Q: The target is a CYTH domain-containing protein from Bacteroidota.

Target sequence: MAKGSNIVHQYFRKEMEGLTILVRVNPIQYTGTEITIQEGGNEMRELEFDEEIFEDLKADGFTASSALEFNLYLNGLV

Starting antibody Fv: VH: QVQLVQSGAEVKKPGASVKVSCKASGYTFTKYSIHWVRQAPGQGLEWMGYIFPKNGHTSYHQNFKDRVTMTRDTSISTAYMELSRLRSDDTAVYYCARKSPKRGEPQAMDIWGQGTTVTVSS VL: DIVMSQSPSSLSASVGDRVTITCKSSQSLFSRVFKKNTLAWYQQKPGKSPKLLIYWASSRESGVPDRFSGSGSGTDFTLTISSLQPEDFATYYCQQNYIPSTFGQGTKLEIK

In silico complex, binder last:
């Protein structure tokens, strides 16, 4: 199978007081995008991960989320 | 002993290409990304991009994106950076440095190569 | 790109002095995924490659003397040398490690 031809990103979210964290992970490249959502604005950052990131996020209380939610924030539509 | 050893100094003419090697030893090459950072004479440090040797993924700074190629050969634990269409302002020392992408480890370049001087003279 | 601004650009000090170098980022460096500030400090002597001193804003790299300390969070960071030694005369850089990574312009620390 060609590398990257059918990438399905994985999406995660975690709610905290006054703060929502969204994470998108490319499961082949292990690249990541973090969006922090709070009153006054959102911040977006690119990160390097390794293959352990999926278990790390689960252990840290992140739950599955959706491409739709992530892309609305990434594109500034919400 | 963990180390990164780079290829020797290069003198190039404008329009040429240079390929710098970075050989890793003393650690598992595929566990750390290799970042490339350059420093022009008398100037600060400029990040160029990285490669993750396990999967070959690269990310390049926009200033170099159309001229730089980063590769690796995992069988000899070596990363490469090739810069094409060289200009006189590409004269610099080019460093490789490793960085762990693992969440629990330092997010910093803890081991650096000795640097490779590339001189581009017109 | 996140801009990293160091202050001062250069400074003269004597052996035994307490020295403070500051670094400001144009955006917060605190990662909620890593739960750390993605900020490092490096020392570079002429003709040598950079050497890691501090990672995660305040953690000292193995083998780095305890007179070096880092502090700060978010956008404002400080490197402190509590009692300057002759071997500490060098250029110091802060760096943020989101992608793309960026360095401060450097602070040259000179004797006297």
């Amino acid at each position: 199978m060609a590398k990257g031809s059918n990438i399905v990103h994985q999406y995660f979210r975690k709610e905290m007081e006054g703060l929502t964290i969204l994470v998108r992970v490319n499961p082949i490249q292990y690249t990541g995008t973090e969006i922090t959502i709070q009153e006054g604005g959102n911040e977006m950052r690119e990160l390097e991960f390794d293959e352990e990131i999926f278990e790390d996020l689960k252990a840290d209380g992140f739950t599955a989320s959706s491409a739709l939610e992530f892309n609305l924030y990434l594109n500034g539509l919400v | 002993q963990v180390q990164l050893v780079q290829s020797g100094a290069e003198v190039k003419k404008p329009g040429a290409s240079v390929k710098v090697s970075c050989k890793a030893s003393g650690y598992t090459f595929t566990k750390y990304s290799i970042h490339w950072v350059r420093q022009a004479p008398g100037q600060g440090l400029e990040w160029m991009g990285y490669i993750f040797p396990k999967n070959g993924h690269t990310s390049y700074h926009q200033n170099f994106k159309d001229r730089v190629t980063m590769t690796r050969d995992t069988s000899i634990s070596t990363a490469y950076m090739e810069l094409s269409r060289l200009r006189s302002d590409d004269t610099a020392v080019y460093y490789c440095a490793r960085k762990s992408p693992k969440r629990g480890e330092p997010q910093a370049m803890d081991i650096w190569g000795q640097g490779t001087t590339v001189t581009v003279s017109s | 790109d996140i801009v990293m601004s160091q202050s001062p650009s250069s400074l003269s000090a004597s052996v035994g002095d307490r020295v403070t170098i500051t670094c400001k980022s144009s955006q917060s460096l605190f990662s909620r995924v890593f739960k750390k500030n993605t900020l490092a400090w490096y020392q570079q002597k002429p003709g040598k490659s950079p050497k890691l001193l501090i990672y995660w804003a305040s953690s000292r790299e193995s083998g780095v003397p305890d007179r070096f300390s880092g502090s700060g969070s978010g956008t404002d960071f400080t490197l402190t040398i509590s009692s300057l030694q002759p071997e500490d005369f060098a250029t110091y850089y802060c760096q943020q490690n989101y992608i793309p990574s960026t360095f401060g312009q450097g602070t040259k620390l000179e004797i006297k």

A: All structures and outcomes here are computed predictions, untested by experiment.

Q: Numbering each chain sequentially, VH Pro101 rests against target Glu48 and Phe49. Should I worry that Pro101Ser might wreck binding?

A: Yes, binding is predicted to worsen greatly. No reliable pose emerges, so the new contacts are unknown. Serine may lack the rigidity and packing surface that proline gives CDR-H3.

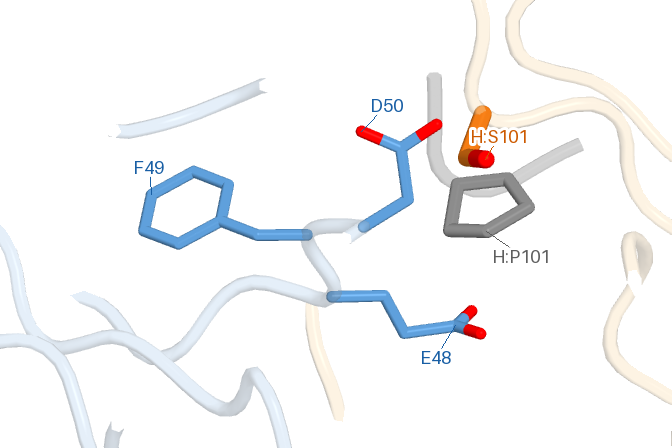
VH Pro101Ser overlaid on the parent pose, with the old side chain gray, the new one orange, and target Glu48, Phe49 and Asp50 blue. Here and below, any dashes link polar atoms that lie close in one sampled model; the text goes by what most predictions agree on, which may be fewer bonds.

Q: VL Phe34 touches target Leu47 and Phe49, and VL Tyr98 touches target Arg45 and Leu47. How does the variant combining Phe34Glu and Tyr98Arg fare against the parent sequence?

A: It is predicted to fare far worse, with no dependable pose. Glutamate beside hydrophobic residues could be costly, as could arginine beside target Arg45, but this variant cannot separate them.

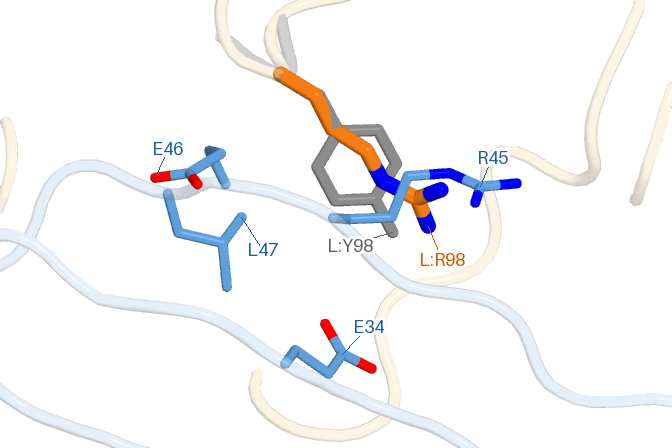
VL Tyr98Arg overlaid on the parent pose, near target Arg45 and Leu47.

Q: Back at VH Pro101, beside target Glu48 and Phe49, does Pro101Tyr make the binder less sticky?

A: Yes, much less sticky in the prediction. Tyrosine touches both residues and target Asp50, but VH Asn55 loses its hydrogen bond to target Gln29, and VL Ile99 leaves target Glu48. Since both a small and a large replacement do badly, proline's control of loop shape probably matters.

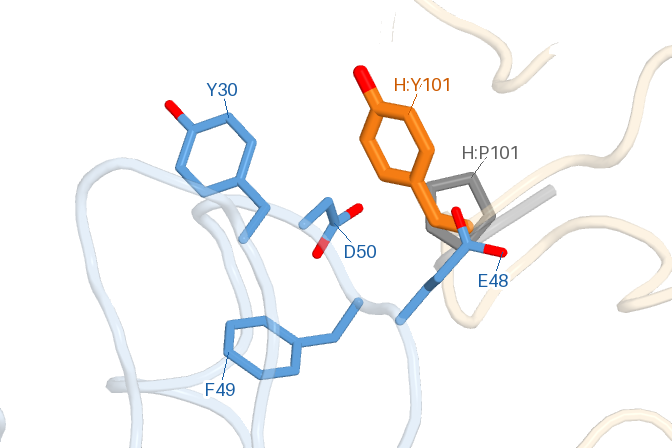
VH Pro101Tyr with target Tyr30, Glu48, Phe49 and Asp50.

Q: VL Tyr98 lies against target Arg45 and Leu47. Tighter or looser binding after Tyr98Lys?

A: Much looser, as modelled, and the binder cannot be placed with confidence. Lysine would bring a positive charge toward target Arg45, making repulsion a likely cause.

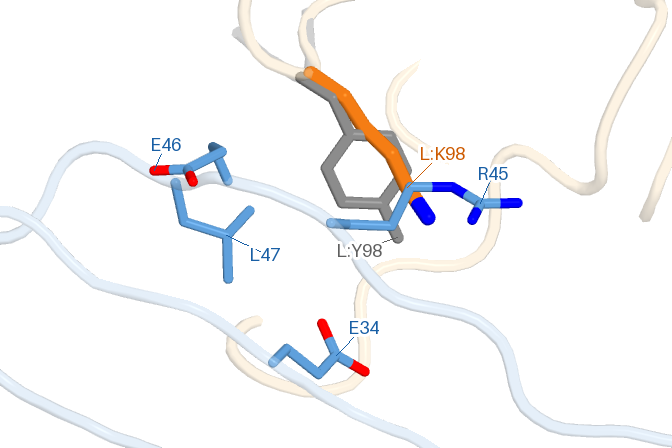
VL Tyr98Lys overlaid on the parent pose, near target Arg45 and Leu47.

Q: VH His35 hydrogen-bonds to target Glu48. Should I worry about His35Lys?

A: Yes, binding is predicted to worsen. Lysine forms a salt bridge with that glutamate, but VH Lys54 loses its bridge to target Glu51, and VH Asn55 its bond to target Gln29. Accommodating the longer side chain may unsettle neighboring CDR-H2.

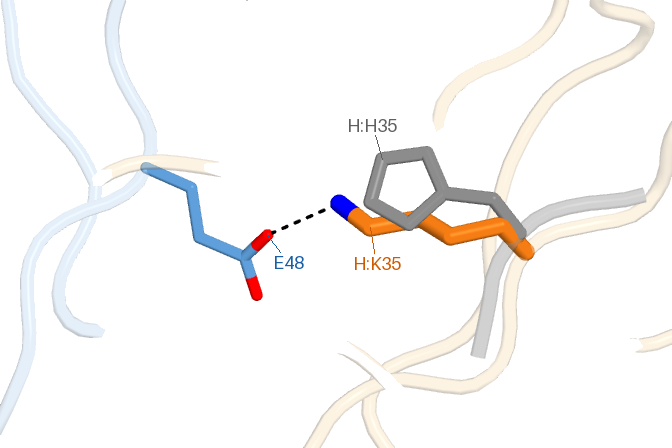
VH His35Lys with target Glu48.

Q: How does VL Tyr98Glu fare, replacing the CDR-L3 ring that touches target Arg45 and Leu47?

A: It fares better in the prediction and becomes the parent sequence. Glutamate still lies against target Arg45 and now forms a salt bridge with it, apparently outweighing the lost leucine contact. Charge pairing would also explain why lysine does so badly here.

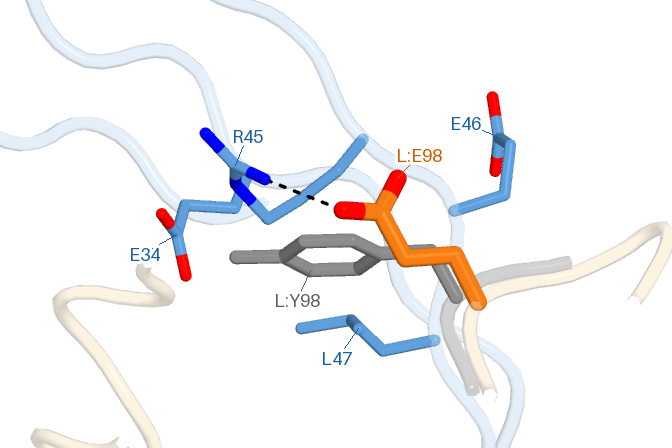
VL Tyr98Glu with target Glu34, Arg45, Glu46 and Leu47.

Q: In this parent, VL Val33 nestles among target Val23, Glu34, Phe49 and Leu57, its backbone hydrogen-bonding to the glutamate. Is the binder less sticky with Val33Arg?

A: Yes, it is expected to be far less sticky. No trustworthy pose results, but this largely hydrophobic pocket probably cannot accommodate a long, charged side chain.

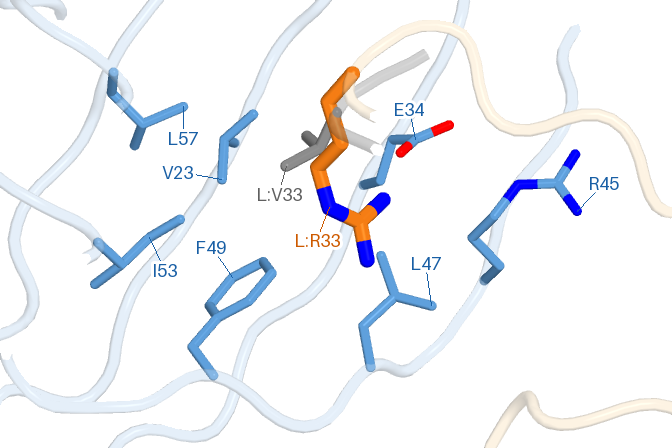
VL Val33Arg overlaid on the parent pose, among target Val23, Glu34, Phe49 and Leu57.

Q: VH Tyr50 leans on target Glu48. Tighter or looser after Tyr50Asp?

A: Neither, really, by prediction, so the parent sequence stays. Aspartate puts a like charge near target Glu48, which loses its bonds to VH Ser33, His35 and Lys99 and gains one to VH Ser59. That may partly compensate, but the contacts do not fully explain the tolerance.

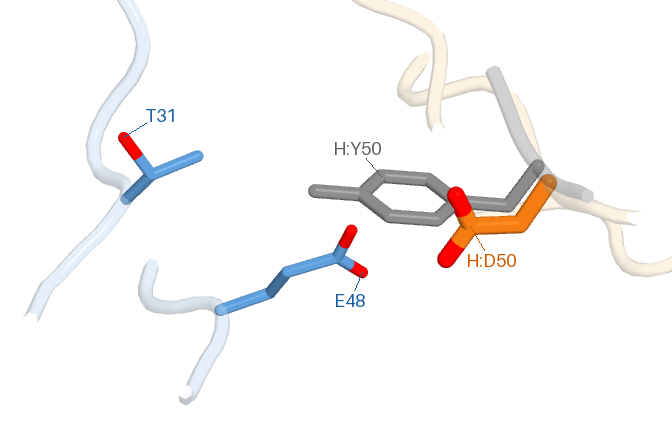
VH Tyr50Asp with target Thr31 and Glu48.

Q: VH Ser33 hydrogen-bonds to target Glu48, while VH Arg103 touches target Asp56 and forms a salt bridge with target Asp60. Should I worry about combining Ser33Glu and Arg103Lys?

A: Yes, predicted binding worsens sharply, leaving no credible pose. The new glutamate may crowd and repel target Glu48, or lysine may fit the aspartates less well than arginine. Neither substitution can be singled out.

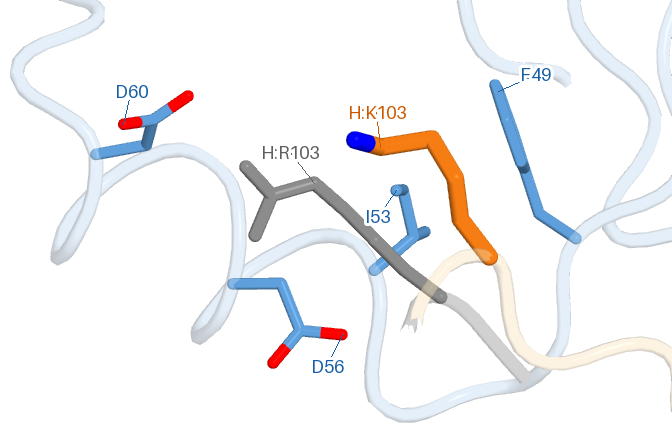
VH Arg103Lys overlaid on the parent pose, near target Asp56 and Asp60.

Q: VH Asn55 hydrogen-bonds to the backbone of target Ile28 and Gln29, and VL Ser31 to target Glu34. How does VH Asn55Ser with VL Ser31Leu compare with the parent sequence?

A: It is predicted to fare far worse. The shorter serine only grazes target Ile28 and Gln29. Leucine settles against target Arg45 and Leu47, and VL Phe34 loses contact with the latter. Lost hydrogen bonds at either site, or both, could be responsible.

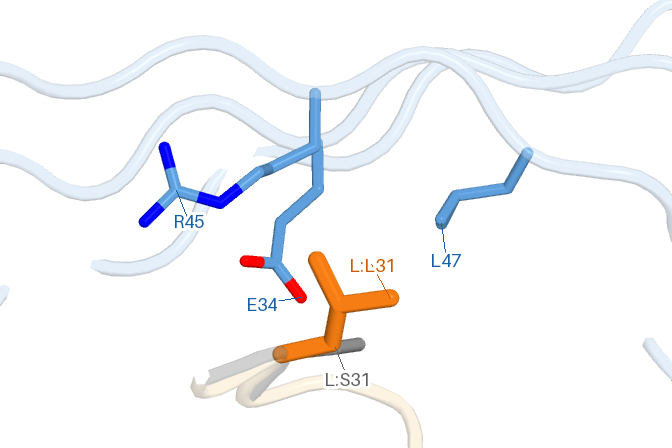
VL Ser31Leu with target Glu34, Arg45 and Leu47.

Q: VL Thr38, in CDR-L1, has no consistent contact with the target. Does Thr38Leu make the binder less sticky?

A: No, it is predicted to become stickier, and the substitution is carried forward. Leucine just brushes target Leu47, while VH Arg103 gains a hydrogen bond to the backbone of target Asp56. These small changes explain little, though leucine might help support its own loop.

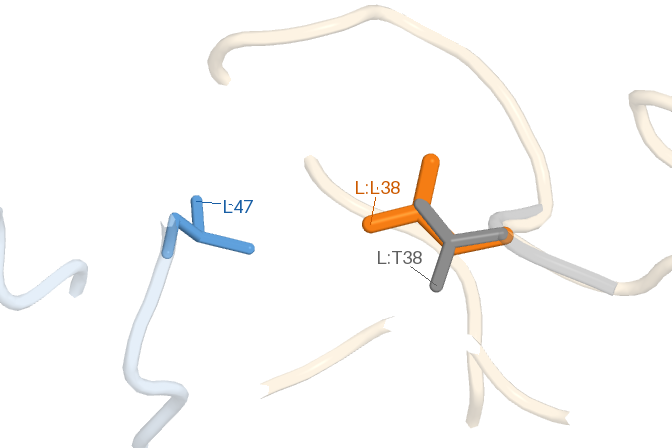
VL Thr38Leu with target Leu47.

Q: VL Phe34 sits against target Leu47 and Phe49. Tighter or looser after Phe34Lys?

A: Neither, as computed, so phenylalanine stays. Lysine keeps both contacts and hydrogen-bonds to the backbone of target Glu48, while VH Arg103 loses its new bond. Lysine's hydrocarbon stem probably stands in for the ring.

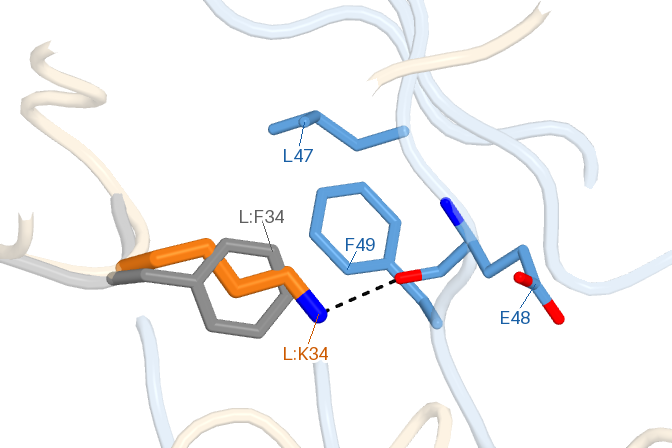
VL Phe34Lys with target Leu47, Glu48 and Phe49.

Q: VH Phe52 skims target Tyr30 and Phe49. VL Arg32 touches target Ile21 and Thr36, its backbone bonding to target Glu34. Should I worry about VH Phe52Asn with VL Arg32Tyr?

A: No, binding is predicted to improve, and both join the parent sequence. Asparagine only grazes target Gln29. Tyrosine keeps arginine's contacts and adds target Met16 and Leu19, a hydrophobic patch that plausibly suits a ring. Salt bridges also appear from VH Lys31 to target Glu51 and from VH Arg103 to target Asp56. The gain cannot be assigned to either substitution alone.

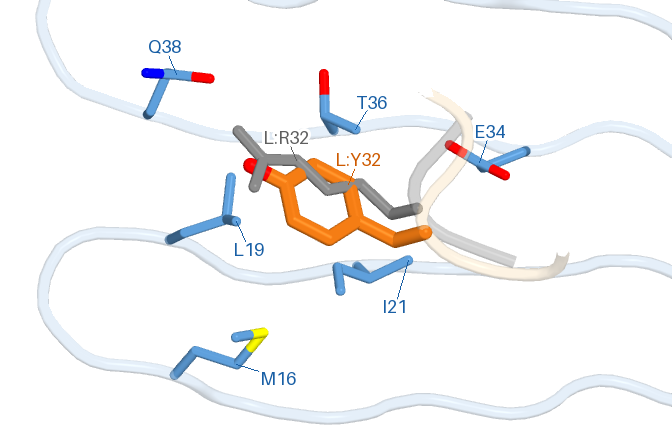
VL Arg32Tyr with target Met16, Leu19, Ile21, Glu34 and Thr36.

Q: VH Lys99 forms a salt bridge with target Glu48. How does Lys99Thr fare?

A: About equally in the prediction, and lysine is retained. Threonine makes no lasting target contact, VH His35 loses its bond to target Glu48, and VH Lys31 its bridge to target Glu51. The contacts do not show why these losses cost so little.

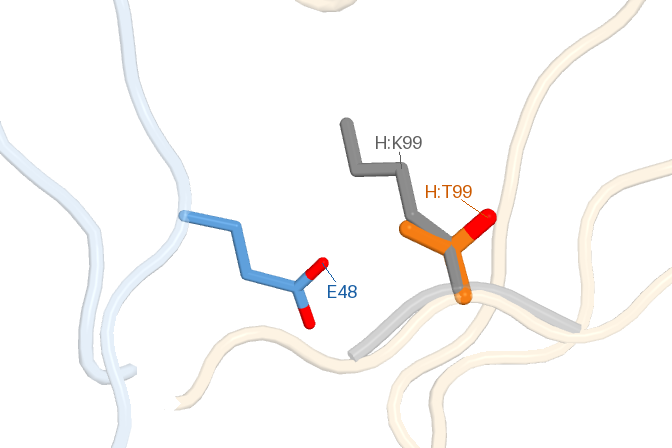
VH Lys99Thr with target Glu48.

Q: VL Ser28 hydrogen-bonds through its backbone to target Arg45. Is the binder less sticky with Ser28Gly?

A: No, it is modelled as about equally sticky, so serine stays. Glycine makes the same backbone bond, which suggests the side chain contributes little.

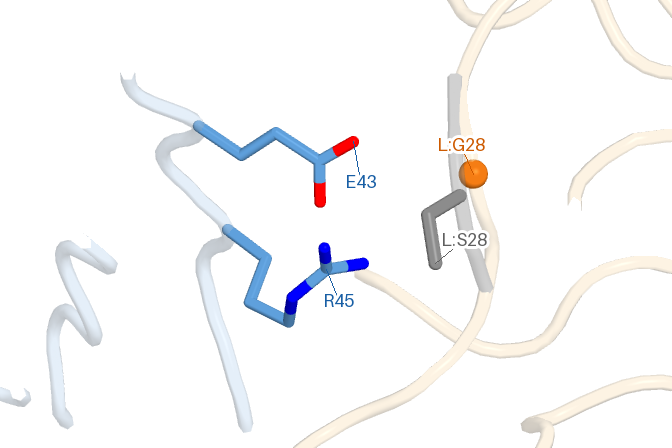
VL Ser28Gly with target Glu43 and Arg45.

Q: Which design comes out best overall?

A: The one carrying VH Phe52Asn and VL Arg32Tyr, Thr38Leu and Tyr98Glu. It is predicted to bind far better than the start, with a confidently modelled interface.

Final sequence: VH: QVQLVQSGAEVKKPGASVKVSCKASGYTFTKYSIHWVRQAPGQGLEWMGYINPKNGHTSYHQNFKDRVTMTRDTSISTAYMELSRLRSDDTAVYYCARKSPKRGEPQAMDIWGQGTTVTVSS VL: DIVMSQSPSSLSASVGDRVTITCKSSQSLFSYVFKKNLLAWYQQKPGKSPKLLIYWASSRESGVPDRFSGSGSGTDFTLTISSLQPEDFATYYCQQNEIPSTFGQGTKLEIK

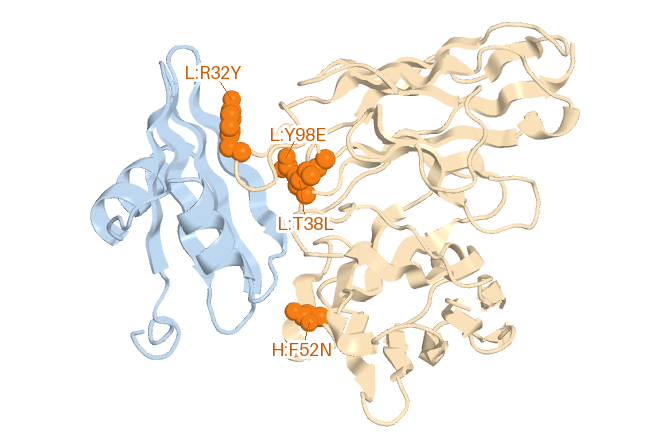
The final complex, with the target pale blue, the binder pale orange and side chains that differ from the start as orange spheres.

Q: What does this target want from a binder?

A: The predictions favor glutamate at VL 98 opposite target Arg45, proline at VH 101 against target Glu48 and Phe49, and a compact hydrophobic residue like valine at VL 33. At VL 34, either a ring or a long stem can cover target Leu47 and Phe49. Leucine is favored at VL 38, as is VL Tyr32 together with VH Asn52.

Paired substitutions suggest, less firmly, keeping the hydrogen-bonding VH Ser33, VH Asn55 and VL Ser31, along with VH Arg103 beside target Asp56 and Asp60. VH 50, VH 99 and VL 28 tolerate the replacements tried.

The predictions disfavor positive charge at VL 98, arginine at VL 33, replacing VH Pro101, and lysine at VH 35, where a new salt bridge comes with losses nearby.